The target is a CorA family divalent cation transporter from Bacillaceae, possibly just one domain of it.

Target sequence: MIHTIAVTKDQQVLHDISIQELVDSKISWYWVDFHSPTEEETQLLYTFFNFHPLSIEDCLHFFQRPKVDFYEDYNFYVLHTINPQTLLAEEVDIFFGKNFIVSSPEE

Starting minibinder: MSIDERRLNILGALVEALKPLSEKLSVTAEKDGDNFRITLDIEWKEGVGIADKMTIPADLKVDEKALKEFVKRANQ

Here is the predicted structure of the unmutated complex.
Amino acid sequence: MIHTIAVTKDQQVLHDISIQELVDSKISWYWVDFHSPTEEETQLLYTFFNFHPLSIEDCLHFFQRPKVDFYEDYNFYVLHTINPQTLLAEEVDIFFGKNFIVSSPEE
Amino acid sequence: MSIDERRLNILGALVEALKPLSEKLSVTAEKDGDNFRITLDIEWKEGVGIADKMTIPADLKVDEKALKEFVKRANQ
């Protein structure tokens, strides 16, 4: 499942628009969350977002140590957070760019 | 956990990771109808970062008490 938030140049917030709508020139910022994505949905990391293959491999393979990788157009974070309901540690992988966040939380 | 509660958790983890990379980092939240609009402002350390300033303008439907705790911790 993919969930989107986007902000327009005139400061309106749009919820749950399609990935294809993110290319509209009115969009100034977006956050895409990959929650339990299908294999087809994960291909968007390669094809739509064109992130570096090493970042995508780390994102799709769990059990990484916390880290920051620096790229030209984005930074890639592996973060750990505590789920407040289960009290268990979870991995969150984040592609953090000038005008976007793309996140893939584990579980 | 709702998508918006998960997003608030992600912001919490992200803010803690960004603090050592920033000269200044502040978070504000304003009520926007049934939602809260969260603004994260980052001023990056010299020679670090992708941009001078970033704003995360998320409208999240979250518990106000949890949001206030997030804002307080984020601005410490």
């Amino acid at each position: 499942m993919i969930h989107t938030i986007a902000v327009t140049k005139d400061q309106q917030v749009l919820h749950d628009i399609s990935i294809q709508e993110l290319v509209d020139s009115k969009i100034s910022w977006y956050w895409v969350d990959f929650h339990s994505p299908t294999e087809e949905e994960t291909q968007l990391l390669y094809t739509f977002f064109n992130f570096h293959p090493l970042s995508i491999e780390d994102c799709l393979h769990f059990f990484q140590r916390p880290k920051v990788d620096f790229y030209e157009d984005y930074n890639f974070y592996v973060l750990h957070t505590i789920n407040p309901q289960t009290l268990l540690a979870e991995e969150v992988d984040i592609f953090f760019g000038k005008n976007f966040i793309v996140s893939s939380p584990e579980e | 956990m709702s998508i918006d509660e998960r997003r608030l958790n992600i912001l919490g983890a992200l803010v803690e990771a960004l603090k050592p990379l920033s000269e200044k980092l502040s978070v504000t939240a304003e009520k926007d109808g049934d939602n809260f609009r969260i603004t994260l402002d980052i001023e990056w350390k010299e020679g670090v970062g992708i941009a001078d300033k970033m704003t995360i303008p998320a409208d999240l439907k979250v518990d106000e008490k949890a949001l206030k705790e997030f804002v307080k911790r984020a601005n410490q």

All structures and binding effects here are computed estimates that only experiments could confirm.

## Trial 1

A13E and A17M enlarge helix alanines, the first against the target's L79, the second grazing its Y77 and L79. A51L changes a loop residue on the target's K98. Together they give a predicted affinity far below that of the reference, our running best. E13 reaches the target's T81 and M17 its P66, but the binder's I10, L14 and L18 lose hydrophobic contacts. Bulkier side chains may prop the helix away.

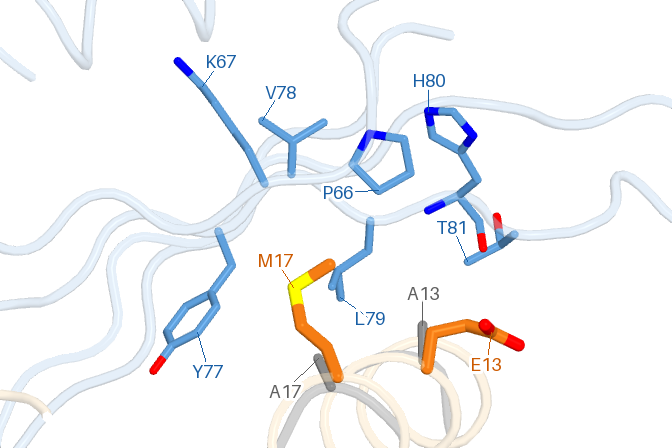
A17M and A13E near the target's Y77, L79 and T81, with old side chains gray, new ones orange and target residues blue. Here and below, any dashes link polar atoms that lie close in one sampled model; only those that persist from model to model count as bonds in the text.

## Trial 2

R6H replaces a helix arginine that forms a salt bridge with the target's D33 and hydrogen-bonds to its H35. Predicted binding is essentially unchanged, so the reference stays. Histidine loses both bonds but still touches the target's H35 and P105, suggesting that packing matters more here.

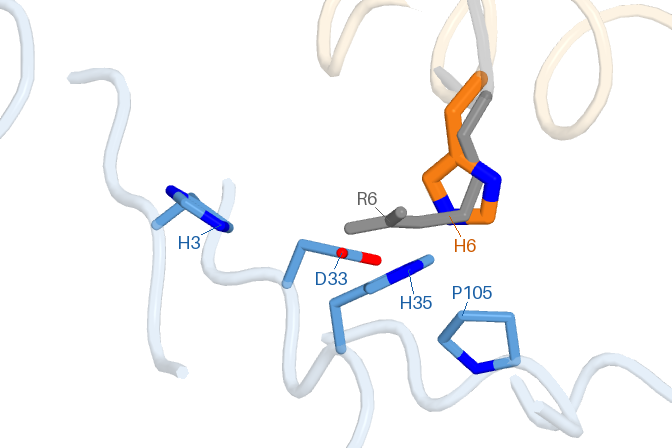
R6H beside the target's D33, H35 and P105.

## Trial 3

I50V shortens a loop residue against the target's Y74, N75, G97 and K98. I56K and P57T alter strand residues on its W29, with I56 also touching F96. The result is likely on par with the reference, which stays. K56 keeps its packing and hydrogen-bonds to the target's G97 and K98 backbone, while T57's backbone bonds to W29. These gains may only offset the cost of removing water from polar groups.

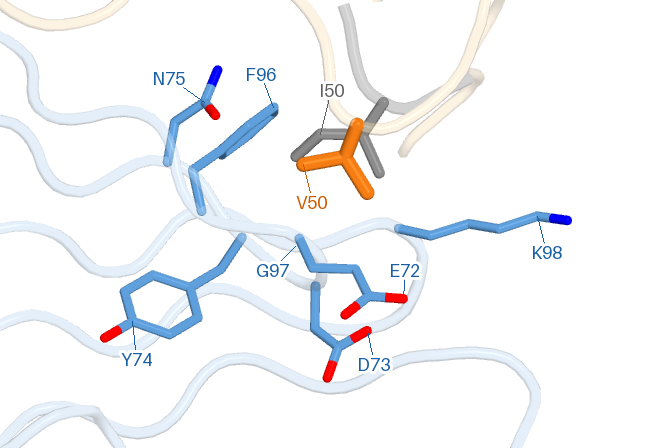
I50V among the target's D73, Y74, G97 and K98.

## Trial 4

D59S changes a strand aspartate resting on the target's V13. The predicted verdict is improvement, making this the reference. Serine keeps that contact, and the binder's N35 gains a hydrogen bond to the target's H15. Removing a negative charge beside a hydrophobic side chain plausibly helps.

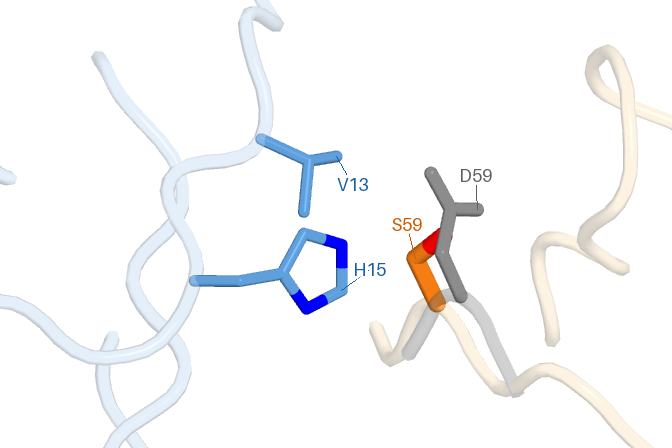
D59S near the target's V13 and H15.

## Trial 5

D4Y changes a residue with no steady contact, and P57I the proline on the target's W29. R7F replaces an arginine that lies on the target's I5 and W31 and hydrogen-bonds to its H3 backbone. Once these are in, expected affinity is much lower, and the reference stands. F7 packs but cannot make that bond, while Y4 and I57 only skim the target. The blame cannot be divided.

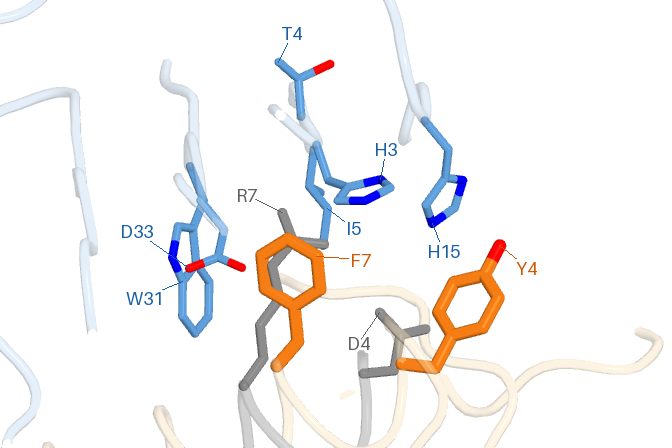
R7F and D4Y near the target's H3, I5, H15 and W31.

## Trial 6

N9Q lengthens a helix residue that brushes the target's T81, I82 and P84, and L21Q replaces a leucine on its Y77. The pair gives an improved predicted affinity and joins the reference. Q9 remains peripheral, while Q21 both packs on Y77 and hydrogen-bonds to it. Glutamine may suit tyrosine's mix of ring and hydroxyl, although neither mutation is tested alone.

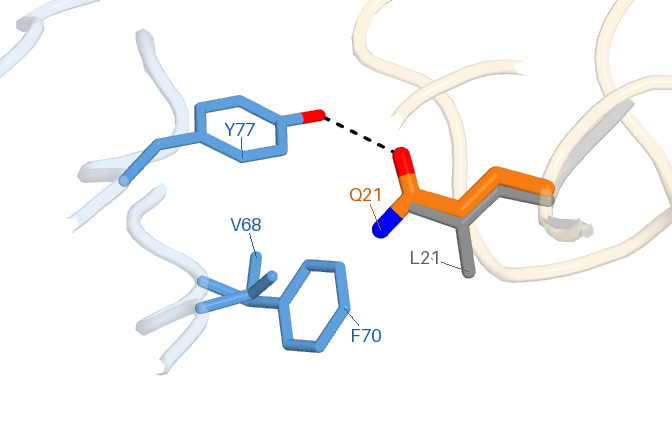
L21Q beside the target's V68, F70 and Y77.

## Trial 7

R7K swaps the arginine now bonded to the target's H3 and W31 backbone. I50N changes the isoleucine against its Y74, N75, F96 and G97, and S59L the serine on its V13. Modelled binding is greatly weakened, so the trio is dropped. K7 loses the backbone bonds, N50 trades its packing for a hydrogen bond to the target's E72 backbone, and L59 stays on V13. The lost loop packing is a plausible cause.

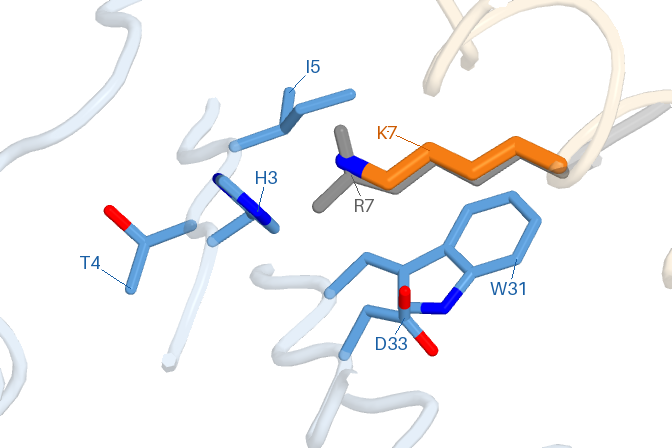
R7K near the target's H3, I5 and W31.

## Trial 8

V48M changes a loop valine that touches the target's F70 and hydrogen-bonds through its backbone to N75. This binder is likely level with the reference and is not kept. Methionine loses the F70 contact, which seems dispensable, and preserves the backbone bond.

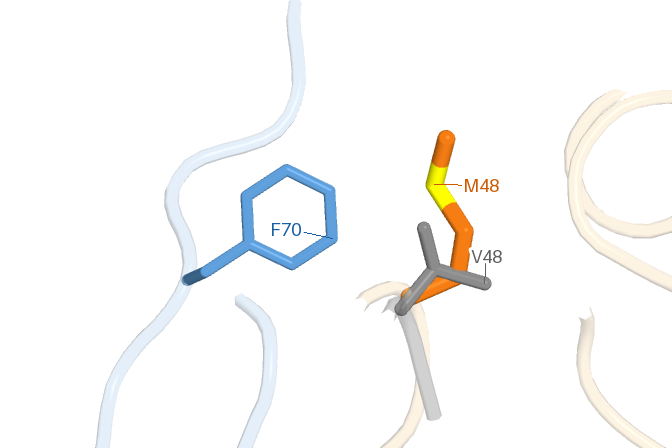
V48M near the target's F70.

## Trial 9

R6D reverses the charge facing the target's D33, V48I enlarges the valine on its F70, and M54Y replaces a methionine on its F96 and K98. The computed verdict is impairment, leaving the reference in place. Y54 adds a hydrogen bond to the target's G97 backbone, but I48 loses the bond to N75, and D6 only grazes H35. Repulsion from the target's D33 may contribute.

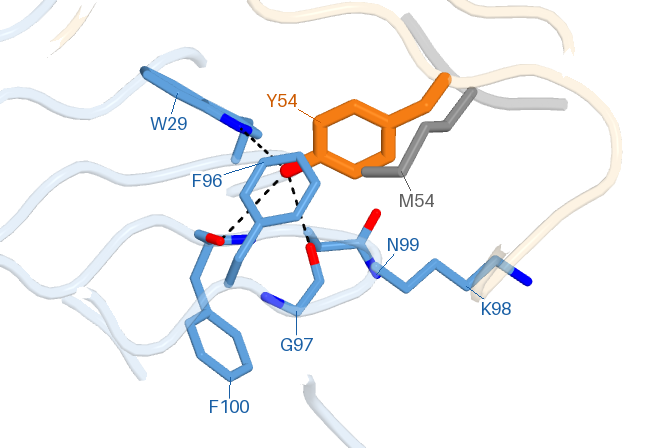
M54Y beside the target's F96, G97 and K98.

## Trial 10

P57I, now alone, replaces the proline against the target's V7 and W29. With it, predicted affinity is lower, and the proline stays. Isoleucine keeps V7 but loses W29. Proline's compact ring probably fits the tryptophan better and may also set the strand's shape.

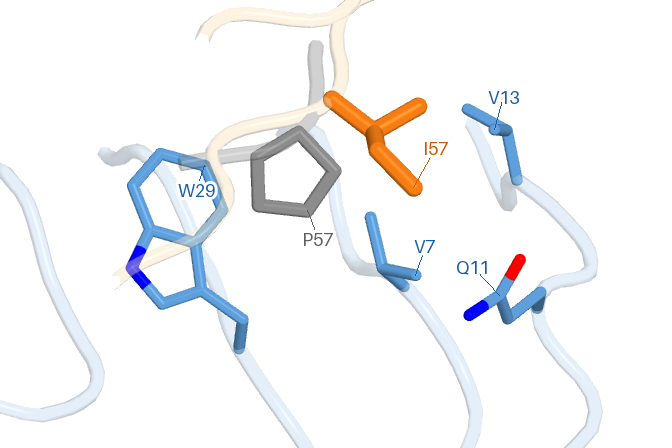
P57I near the target's V7 and W29.

## Trial 11

E30K and L40I change strand residues with no steady target contact, and V48M again replaces the valine on the target's F70. The combination improves predicted affinity and becomes the reference. K30 and I40 stay clear of the target, M48 again loses F70, and the binder's R37 now packs on the target's V13. Since V48M alone was neutral, the strand mutations probably contribute indirectly, though the contacts do not show how.

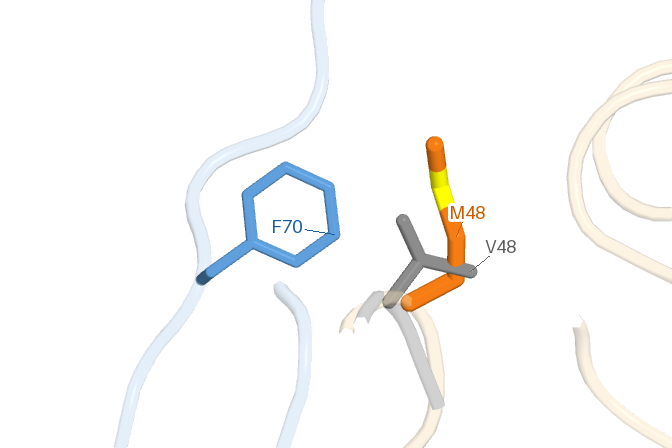
V48M and the target's F70.

## Trial 12

R7L replaces the arginine on the target's H3, I5 and W31. I56N changes the isoleucine on its W29 and F96, and P57I the proline on its V7 and W29. Binding is predicted to weaken, so none is kept. L7 shifts to the target's W31 and D33, I57 loses V7, and N56 leaves both aromatics for a hydrogen bond to Q11. Poorer strand packing is a likely cost.

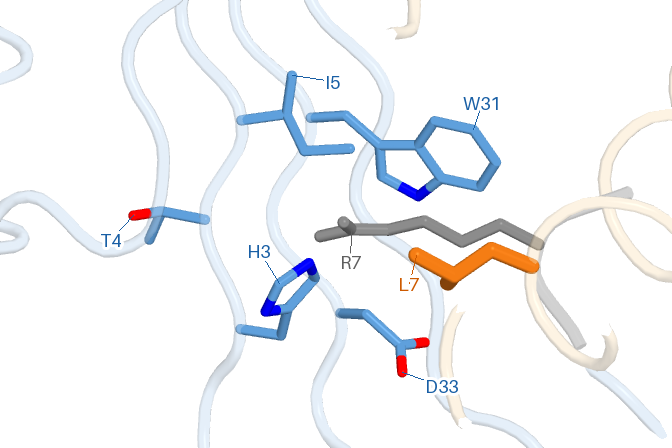
R7L near the target's I5, W31 and D33.

## Trial 13

R7L, again replacing the arginine on the target's H3, I5 and W31, comes with A17Y, at an alanine against its Y77 and L79. This is likely a poorer binder than the reference, which stays. Y17 reaches the target's V68, but the binder's A13 loses L79 and Q21 loses its bond to Y77. The large ring may displace its neighbors.

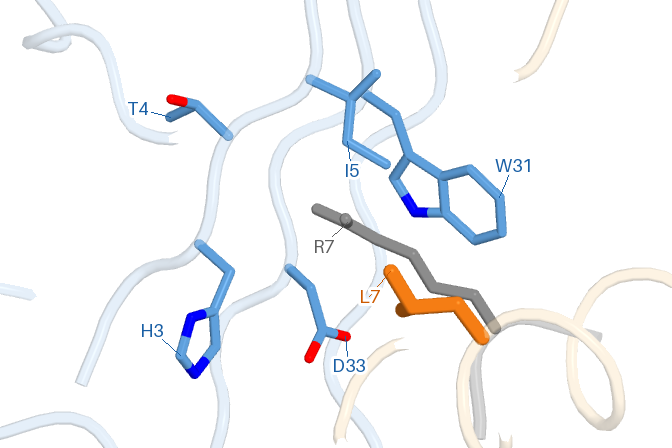
R7L beside the target's H3, W31 and D33.

## Trial 14

I50Q changes the isoleucine against the target's D73, Y74, N75 and F96, and S59R the serine on its V13. The predicted verdict is no change, and the reference holds. Q50 still packs on D73 and Y74 and hydrogen-bonds to N75, while R59 keeps V13. Glutamine seems long enough to preserve packing that asparagine lost.

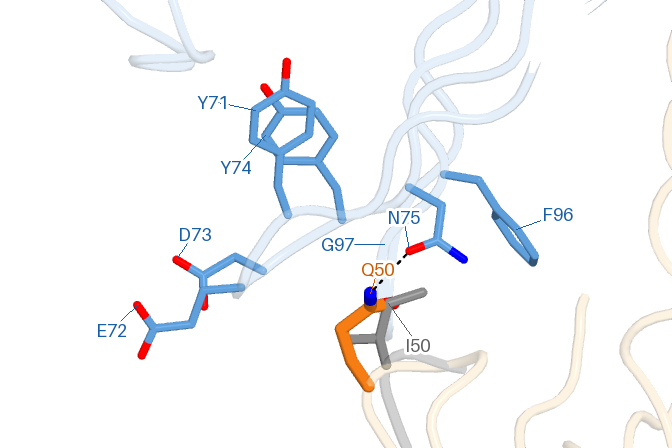
I50Q near the target's D73, Y74 and N75.

## Trial 15

R7K revisits the arginine bonded to the target's H3 backbone, and I50M the isoleucine against its D73, Y74, N75 and F96. Expected affinity is about the same, so the reference stays. K7 loses the bond but keeps the target's I5 and W31, and M50 packs on D73, Y74 and G97. Lysine looks tolerable, pointing to I50N or S59L in trial 7.

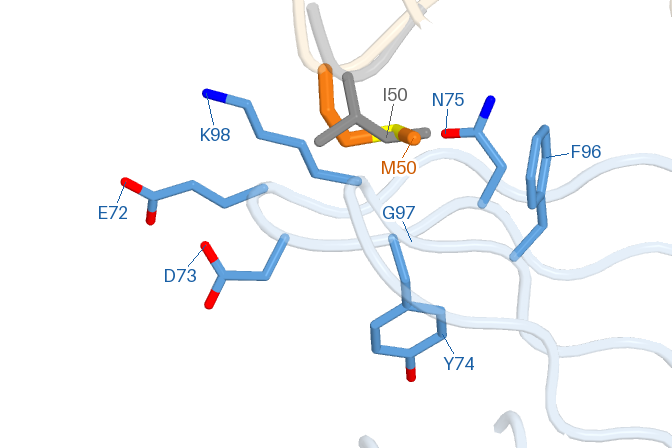
I50M among the target's D73, Y74 and G97.

## Trial 16

R7L removes the same arginine, while Q21N shortens the glutamine bonded to the target's Y77. Predicted affinity is conserved, and the reference remains. L7 keeps the target's W31, N21 has no steady contact, and the binder's R6 switches its salt bridge to the target's E90. Neither lost hydrogen bond seems essential, which shifts suspicion to R7L's partners in trials 12 and 13.

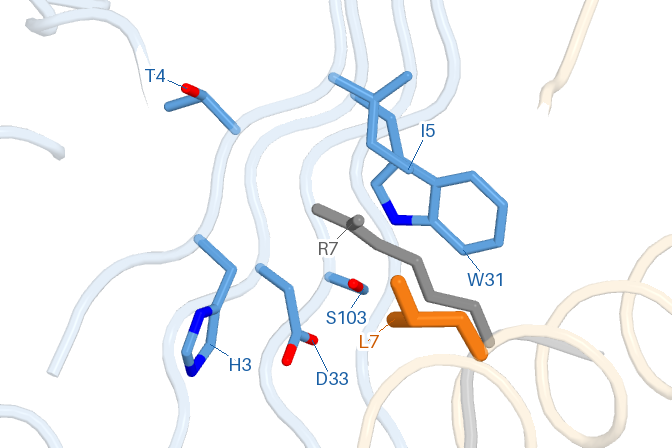
R7L near the target's W31, D33 and S103.

## Trial 17

L14P replaces a mid-helix leucine on the target's Y77, L79 and I94, and M54S the methionine on its F96 and K98. Predicted binding is far weaker, and both are discarded. No reliable bound arrangement emerges. Proline probably disrupts the helix, and both mutations strip away hydrophobic surface.

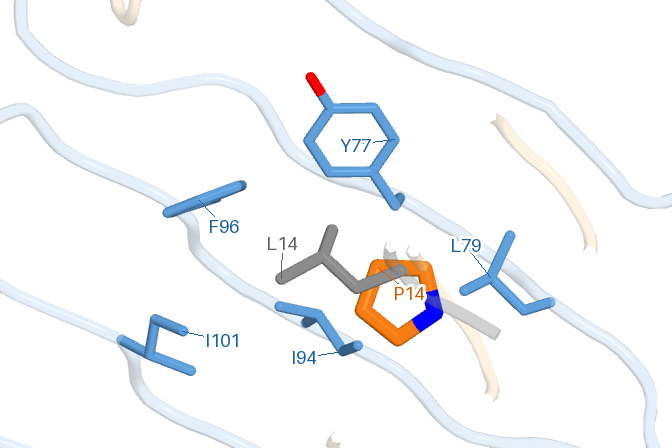
L14P with the target's Y77, L79, I94 and F96.

## Trial 18

R7K changes the arginine on the target's H3, I5 and W31, A13N the alanine on its L79, and L14M the leucine on its Y77, L79 and I94. This is likely a much poorer binder, so the reference stands. N13 moves to the target's T81, and M14 slides toward F96 and I101. Since R7K was tolerated earlier, lost packing on Y77 and L79 is the likelier cause.

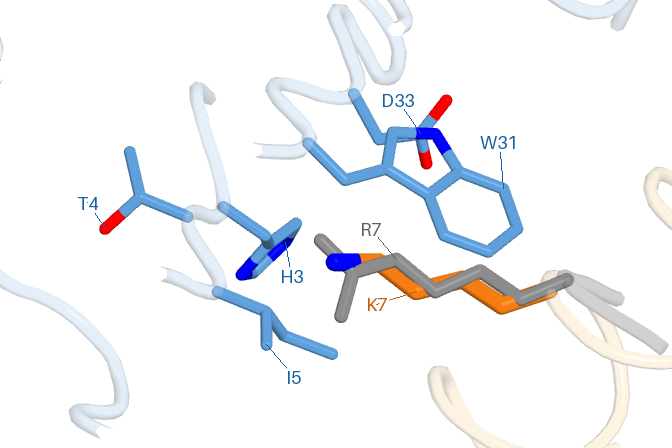
R7K beside the target's I5 and W31.

## What the target wants

The best design comes from trial 11. It carries N9Q, L21Q, E30K, L40I, V48M and D59S, and is predicted to bind far better than the start.

Final sequence: MSIDERRLQILGALVEALKPQSEKLSVTAKKDGDNFRITIDIEWKEGMGIADKMTIPASLKVDEKALKEFVKRANQ

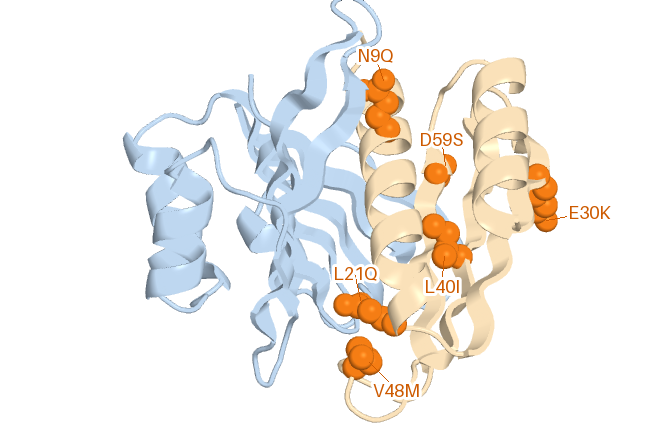
The final complex, with the target pale blue, the binder pale orange and mutated side chains as orange spheres.

The predictions favor hydrophobic coverage of the target's sheet. The binder's I10, L11, L14 and L18 cover the target's W31, Y77, L79, I94 and F96, with small alanines at 13 and 17 alongside. From the strands, the binder's I42, W44, M54 and I56 gather on F96, and P57 meets V7 and W29.

The edges are more permissive. Binder position 7 accepts arginine, lysine or leucine against the target's W31, and position 50 takes several side chains that pack on Y74. Serine is favored over aspartate at 59, and the glutamines at 9 and 21 help as a pair.

The predictions argue against isoleucine at 57. On evidence from combined mutations only, they also discourage bulk at 13 and 17, replacing L14, a negative charge at 6, and asparagine at 50 or 56, where it trades packing for a hydrogen bond.